# Recognition of a toprim domain-containing protein by a helical minibinder

The target is a toprim domain-containing protein from Sphingobacteriaceae, or possibly one domain of it. Its site combines a long, largely nonpolar loop, neighboring strand residues and a helical face bearing charged and aromatic side chains.

Target sequence: MKVIIAEKPSVGREIAKVFGATTKHDGYMEGEGYTFTWAFGHLLQLAAPQEYGYHGWSVQNLPMLPPKFKLCLRKKDGKDDPGARKQLDIIRKLFDEATEIIVATDAGREGELIFRYIYYFLKCKKPFK

Starting binder, 79 residues: GSSRIRRFAEAVRRLNEAGDPVTKEMWMQSLAIAIRIWLAEEKKKGKASVERVRKELLKIVEEVRDENLRDYLLDVLRQ

In silico complex, binder last:
């Protein structure tokens, strides 16, 4: 199964239609040997300073020098965004089943990072292009 | 102060030495946030204070080897 990932649903759905992948599922479309999924812009963000033992983004602590930074789900009202969690779970399952991932995010750094954050966070080892 | 400048230099060293692009990006994002916060604090002291800190941070950001990450941080310094 080849999985295509776009940066947002409208782009993913548009490309899916061009390839004849018209079977709709929650968070993806499939058909013609392709599966099209998407992010909602960034699903993941830099984890808060508390994850590294700091009390926050204060001048006294800057810049932070933790041994390792972490990614976390983006926040909504101080809590994990449930939409981001749901879509990330869908992407995880699709990436686990994929033989190859095709990156269809916008060209440039921001688009690439949307995909690369997901790939890194899921510890994905599938080939991508 | 001078200890904060040394911490910024160390963060750039870690950015440059990171092996994967996501780790480099996380260091860059952390640096960008730190720059914004420090410049905002200096703005309370006046334009001369801001320009002194901006000048010091420019020297450090120039040491970022990855051109795209360096350009991003230079834009952050410019606001």
């Amino acid at each position: 199964m080849k999985v295509i990932i776009a940066e947002k649903p409208s782009v993913g759905r548009e490309i899916a239609k061009v390839f004849g992948a018209t079977t709709k599922h929650d968070g993806y479309m499939e058909g013609e040997g392709y599966t099209f999924t998407w992010a909602f812009g960034h699903l993941l963000q830099l984890a808060a300073p508390q994850e590294y033992g700091y009390h926050g983004w204060s001048v006294q602590n800057l810049p932070m020098l933790p041994p390792k930074f972490k990614l976390c789900l983006r926040k909504k009202d101080g809590k994990d965004d449930p939409g981001a969690r749901k879509q990330l779970d869908i992407i995880r399952k699709l990436f686990d089943e994929a033989t190859e991932i095709i990156v269809a995010t916008d060209a440039g750094r921001e688009g690439e990072l949307i995909f690369r954050y997901i790939y890194y966070f899921l510890k994905c080892k599938k080939p991508f292009k | 102060g001078s200890s904060r400048i040394r911490r910024f230099a160390e963060a750039v060293r870690r950015l440059n030495e990171a092996g994967d692009p996501v780790t480099k990006e996380m260091w860059m994002q952390s640096l960008a946030i730190a720059i914004r916060i420090w410049l905002a604090e200096e703005k309370k002291k006046g334009k001369a204070s801001v320009e002194r800190v901006r000048k010091e941070l420019l020297k450090i950001v120039e040491e970022v080897r990855d051109e795209n990450l360096r350009d991003y941080l230079l834009d952050v310094l410019r606001q």

All structures and binding changes here come from computation, not from experiment. Each design alters the best binder so far, the incumbent, and is compared with it. Substituted residues always belong to the binder.

## 1. Glu25Lys and Ile33Thr

In the binder's second helix, Glu25 forms a salt bridge with target Arg109, and Ile33 rests on target Trp57. Once both are substituted, the predicted interaction is undermined. Lysine pairs with target Glu112 instead, and threonine finds no lasting contact. The new charge pair apparently cannot repay what is lost.

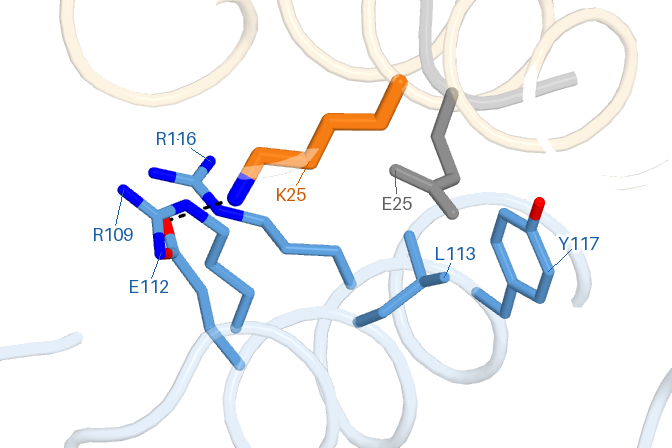
Glu25Lys near target Arg109 and Glu112, with the old side chain gray, the new orange and target residues blue. Dashes in these pictures mark polar contacts in a single prediction; some don't hold up in repeat predictions, and the text doesn't count them.

## 2. Phe8Asp and Ile33Val

Phe8, in the first helix, lies against target Pro63, while Ile33 meets target Trp57. The computed consequence for complex formation is a large loss. Valine still reaches Trp57, but aspartate only grazes Pro63. A carboxylate is probably a poor cover for this nonpolar ring.

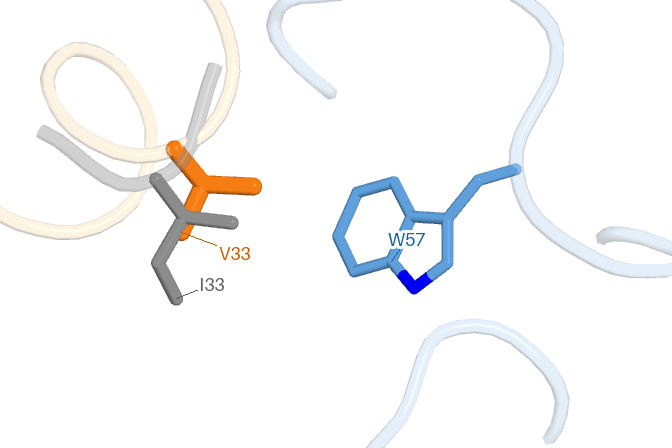
Ile33Val beside target Trp57.

## 3. Pro21Ile and Glu41Leu

Near opposite ends of the second helix, Pro21 touches target Arg116 and Glu41 touches target Val59. Should the binder carry both substitutions, its predicted affinity will rise. Isoleucine spreads across target Arg109, Glu112, Leu113 and Arg116, while leucine gives Val59 a nonpolar partner. Either may help by burying more hydrocarbon surface. This design becomes the incumbent.

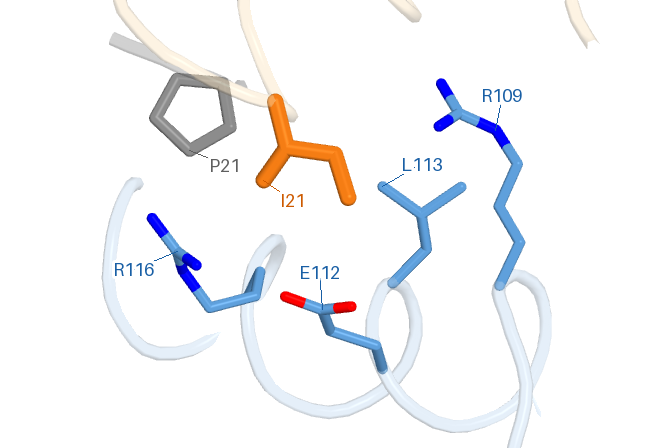
Pro21Ile with target Arg109, Glu112, Leu113 and Arg116.

## 4. Arg4Val, Phe8Leu, Ser30Lys and Leu69Tyr

Arg4 hydrogen-bonds to the backbone of target Val59. Phe8, Ser30 and Leu69 touch target Pro63, Phe69 and Arg109, respectively. With these substitutions, modelled binding weakens sharply. No reliable bound arrangement emerges, so the cause is unresolved, though lysine may be too long for the space serine occupies.

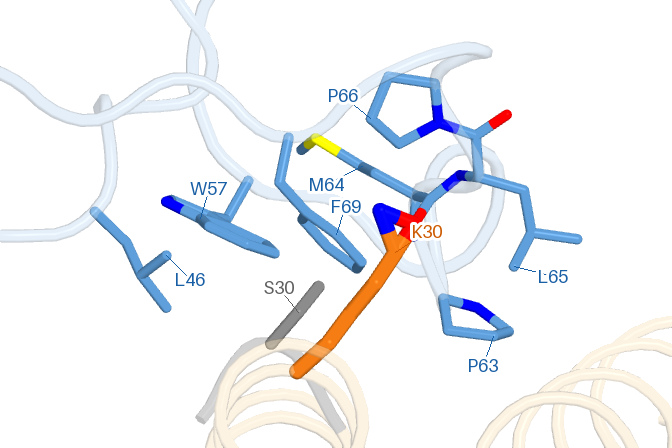
Ser30Lys near target Pro63, Met64, Leu65 and Phe69.

## 5. Arg4Thr, Trp27His, Ala34Ser and Trp38Tyr

All four face the target loop: Arg4 at Val59 and Leu62, Trp27 at Leu65 and Phe69, Ala34 at Leu62 and Pro63, and Trp38 faintly at Leu62. In the event of these substitutions, affinity is expected to increase.

Threonine preserves the backbone hydrogen bond, and histidine retains only Phe69. Serine bonds to the backbone of target Met64, tyrosine covers Val59 and Leu62, and binder Arg7 gains backbone bonds to target Val59 and Gln60. A closer fit to the loop is plausible, though no single substitution can be credited. All four enter the incumbent.

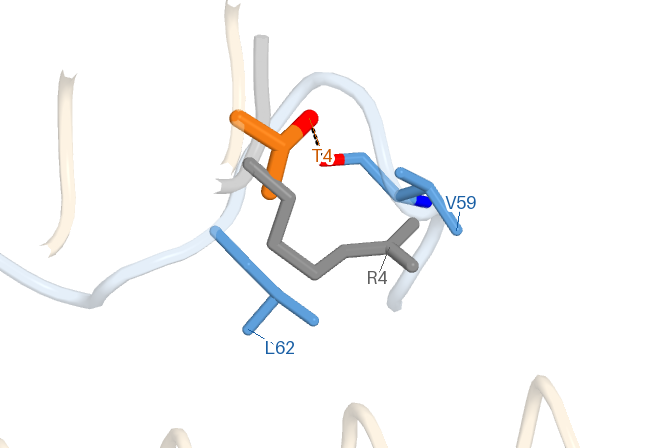
Arg4Thr beside target Val59 and Leu62.

## 6. Phe8Leu and Glu10Tyr

Phe8 now spans target Leu62 and Pro63, while Glu10 brushes target Leu65. Once these substitutions are made, the modelled interaction suffers. Tyrosine settles on Leu65, but leucine reaches only Pro63, suggesting that the broader phenyl ring covers the loop better.

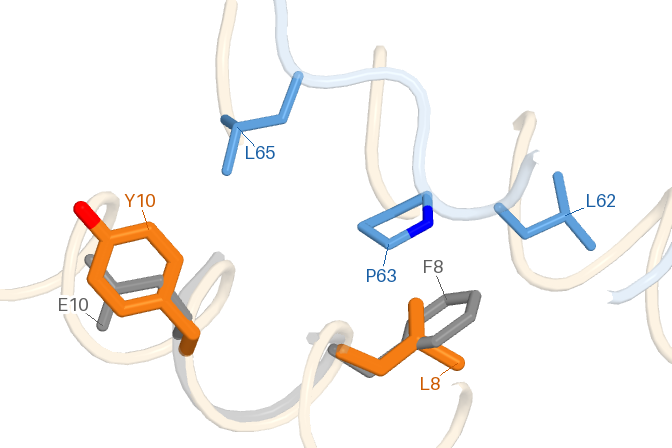
Phe8Leu and Glu10Tyr with target Leu62, Pro63 and Leu65.

## 7. Phe8Ile and Glu25Asp

Phe8 covers target Leu62 and Pro63, and Glu25 pairs with target Arg109. For complex formation, the predicted result is a loss. Aspartate keeps the salt bridge and adds a hydrogen bond to target Tyr117, whereas isoleucine misses Leu62. That gap may be responsible, although shortening the acid could also cost something.

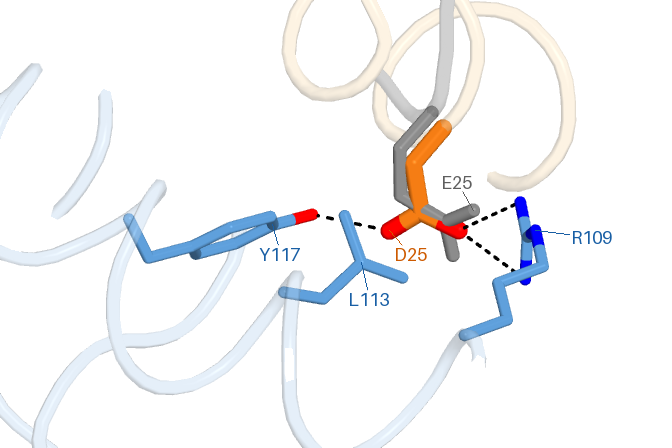
Glu25Asp with target Arg109, Leu113 and Tyr117.

## 8. Asp20Ile, Gln29Leu, Ser30Asp and Tyr38Ser

Asp20, in a binder loop, pairs with target Arg116, and Gln29 skims target Leu46. Ser30 bonds to the backbone of target Met64, and Tyr38 covers target Val59 and Leu62. Should the binder carry all four substitutions, its predicted affinity will fall steeply. The model yields no trustworthy placement, so blame cannot be assigned, but a salt bridge and an aromatic cover are removed together.

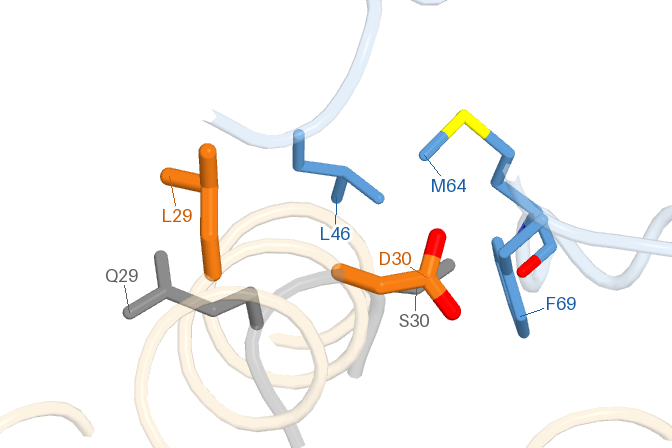
Ser30Asp and Gln29Leu, laid onto the earlier design's pose, near target Leu46, Met64 and Phe69.

## 9. Phe8Val and Tyr38Arg

Both original rings touch target Leu62, with Phe8 also on Pro63 and Tyr38 on Val59. With these substitutions, computed binding weakens greatly. Valine retains only Pro63, arginine has no stable partner, and binder Thr4 loses its hold on the loop. The two rings probably support this whole patch.

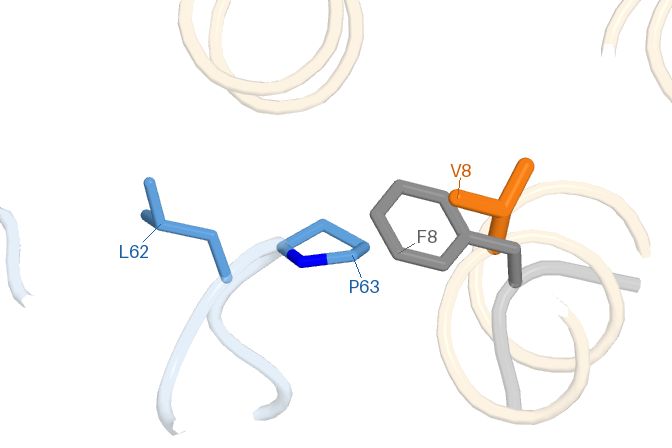
Phe8Val beside target Leu62 and Pro63.

## 10. Met26Leu and His27Tyr

Met26 nestles among target Leu46, Phe69, Leu71 and Tyr120, with His27 also on Phe69. In the event of this pair of substitutions, predicted affinity decreases. Leucine trades Tyr120 for target Tyr117, and tyrosine adds target Leu65. Flexible methionine may fit the cluster better than branched leucine, but the contacts do not settle this.

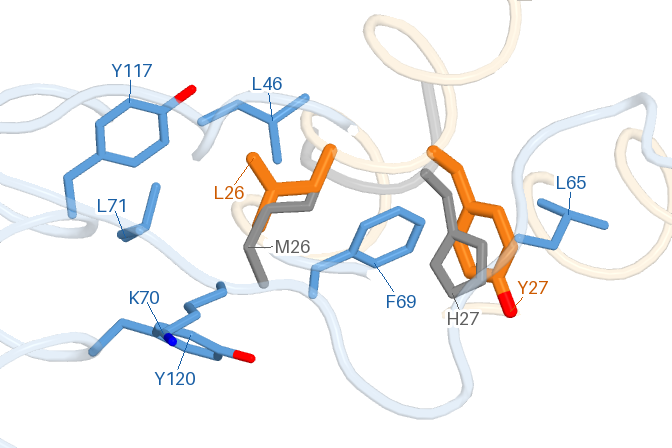
Met26Leu and His27Tyr among target Leu46, Leu65, Phe69, Leu71, Tyr117 and Tyr120.

## 11. Val22Gln, Glu25Ala, Gln29Glu and Ile37Met

Val22 sits against target Arg116, Tyr117 and Tyr120, and Glu25 pairs with target Arg109. Gln29 skims target Leu46, while Ile37 meets target Trp57 and Leu62. Once all four change, the predicted interaction is severely undermined. Glutamine and methionine keep their predecessors' partners, and the new glutamate bonds to Tyr117. Alanine, however, forfeits the salt bridge, a likely contributor.

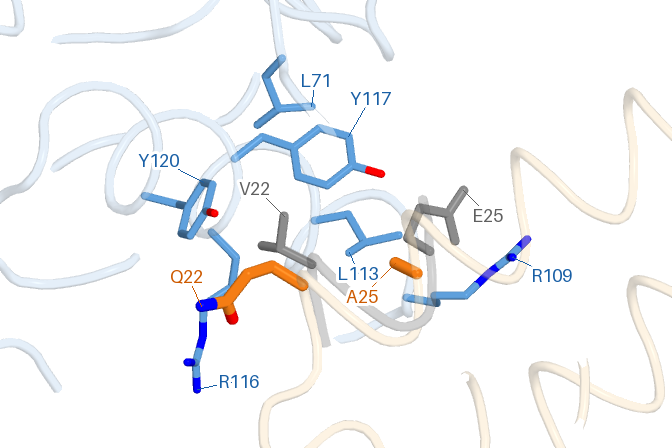
Val22Gln and Glu25Ala with target Arg109, Leu113, Arg116, Tyr117 and Tyr120.

## 12. Val22Glu and Leu41Ile

Val22 contacts target Arg116, Tyr117 and Tyr120, and Leu41 lies along target Trp57, Ser58 and Val59. The modelled consequence for the complex is a heavy loss. Isoleucine keeps all of leucine's partners, but glutamate retains only Tyr120 and forms no bridge to Arg116. This niche seems to prefer a compact nonpolar group.

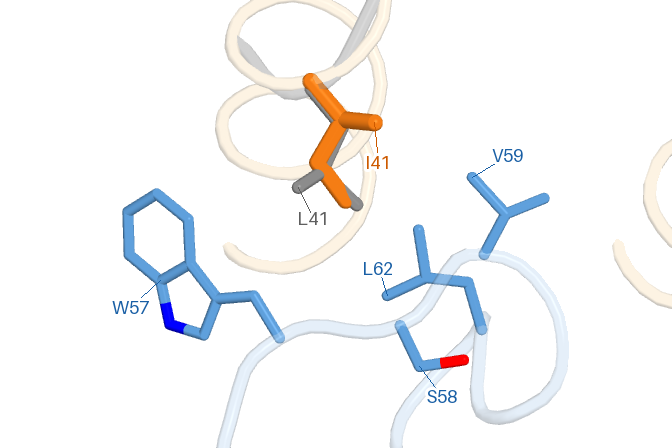
Leu41Ile by target Trp57, Ser58 and Val59, with the old binder laid onto the new pose.

## 13. Asp20Ile and Ile21Phe

Asp20 pairs with target Arg116, and Ile21 extends over target Arg109, Glu112, Leu113 and Arg116. Should the binder carry both substitutions, its computed affinity will drop substantially. The new isoleucine makes no persistent contact, and phenylalanine misses Arg109. Added hydrophobic bulk appears to be no replacement for the salt bridge.

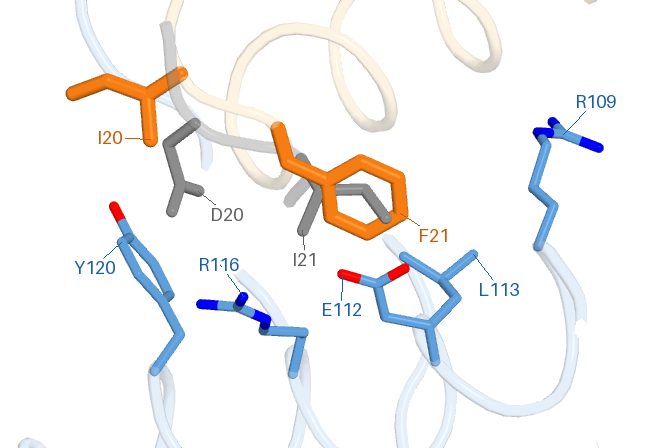
Ile21Phe and Asp20Ile near target Arg109, Glu112, Leu113 and Arg116.

## 14. Glu25Leu and Ile37Phe

Glu25 pairs with target Arg109, and Ile37 touches target Trp57 and Leu62. With these substitutions, predicted binding weakens markedly. Phenylalanine keeps both partners. Leucine touches Arg109 but cannot balance its charge, and binder Ile21 slips off target Glu112 and Leu113. The lost acid again offers a plausible explanation.

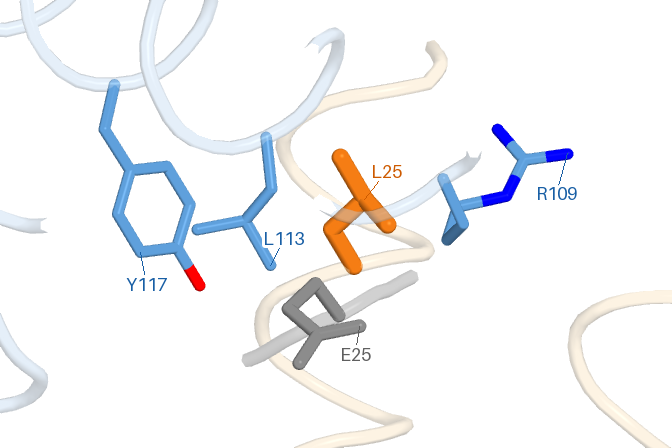
Glu25Leu with target Arg109, Leu113 and Tyr117.

## 15. Glu10His and Leu58Thr

Glu10 only brushes target Leu65, and Leu58, in the binder's third helix, has no regular target partner. In the event of these substitutions, affinity is predicted to increase. Histidine remains peripheral and threonine stays clear of the target, so the contacts do not explain the gain. Both are carried into the incumbent.

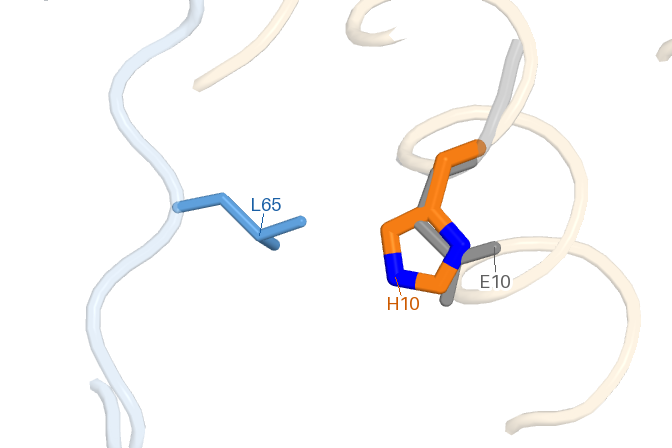
Glu10His beside target Leu65.

## 16. Thr4Ser and Ala11His

Thr4 bonds to the backbone of target Val59 and touches Val59 and Leu62, while Ala11 lightly meets target Pro63 and Leu65. Once both are substituted, the computed interaction is weakened. Histidine engages Pro63 and Leu65 more fully, but serine loses the hydrogen bond and most of the packing. Threonine's methyl group may help seat its residue against the loop.

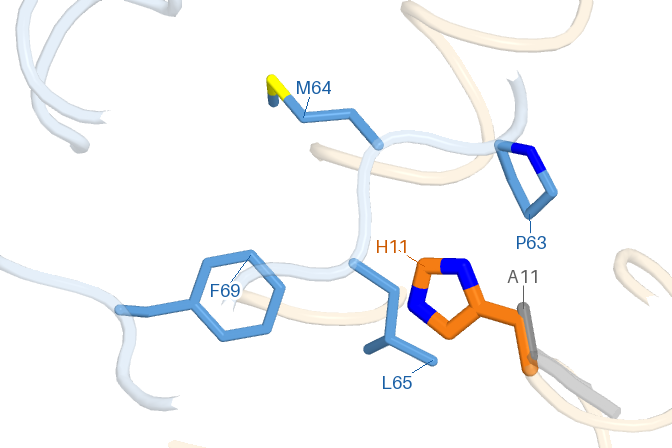
Ala11His near target Pro63, Met64, Leu65 and Phe69.

## What the target wants from a binder

Design 15 is the best overall, with a confidently modelled interface and much better predicted binding than the start. It carries Arg4Thr, Glu10His, Pro21Ile, Trp27His, Ala34Ser, Trp38Tyr, Glu41Leu and Leu58Thr.

Final binder: GSSTIRRFAHAVRRLNEAGDIVTKEMHMQSLAISIRIYLALEKKKGKASVERVRKELTKIVEEVRDENLRDYLLDVLRQ

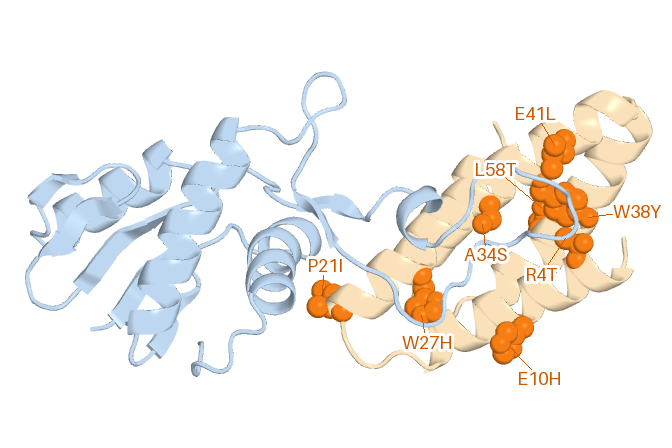
The final complex, with the target pale blue, the binder pale orange and side chains differing from the start as orange spheres.

On the target's helical face, the predictions favor binder acids Asp20 and Glu25 opposite Arg116 and Arg109, with aliphatic Ile21 and Val22 between them. The binder's flexible Met26 suits the neighboring hydrophobic cluster.

Along the target loop, they favor nonpolar cover for Trp57, Val59, Leu62 and Pro63 from the binder's aromatic Phe8 and Tyr38 and aliphatic Ile37 and Leu41. Binder Thr4, Arg7, Ser30 and Ser34 supply hydrogen bonds to the loop's backbone.

They disfavor removing either acid, shrinking Phe8, and placing polar side chains at binder position 22 or charges at 30 and 38. Because substitutions are always tested in groups, these preferences remain inferences about individual positions.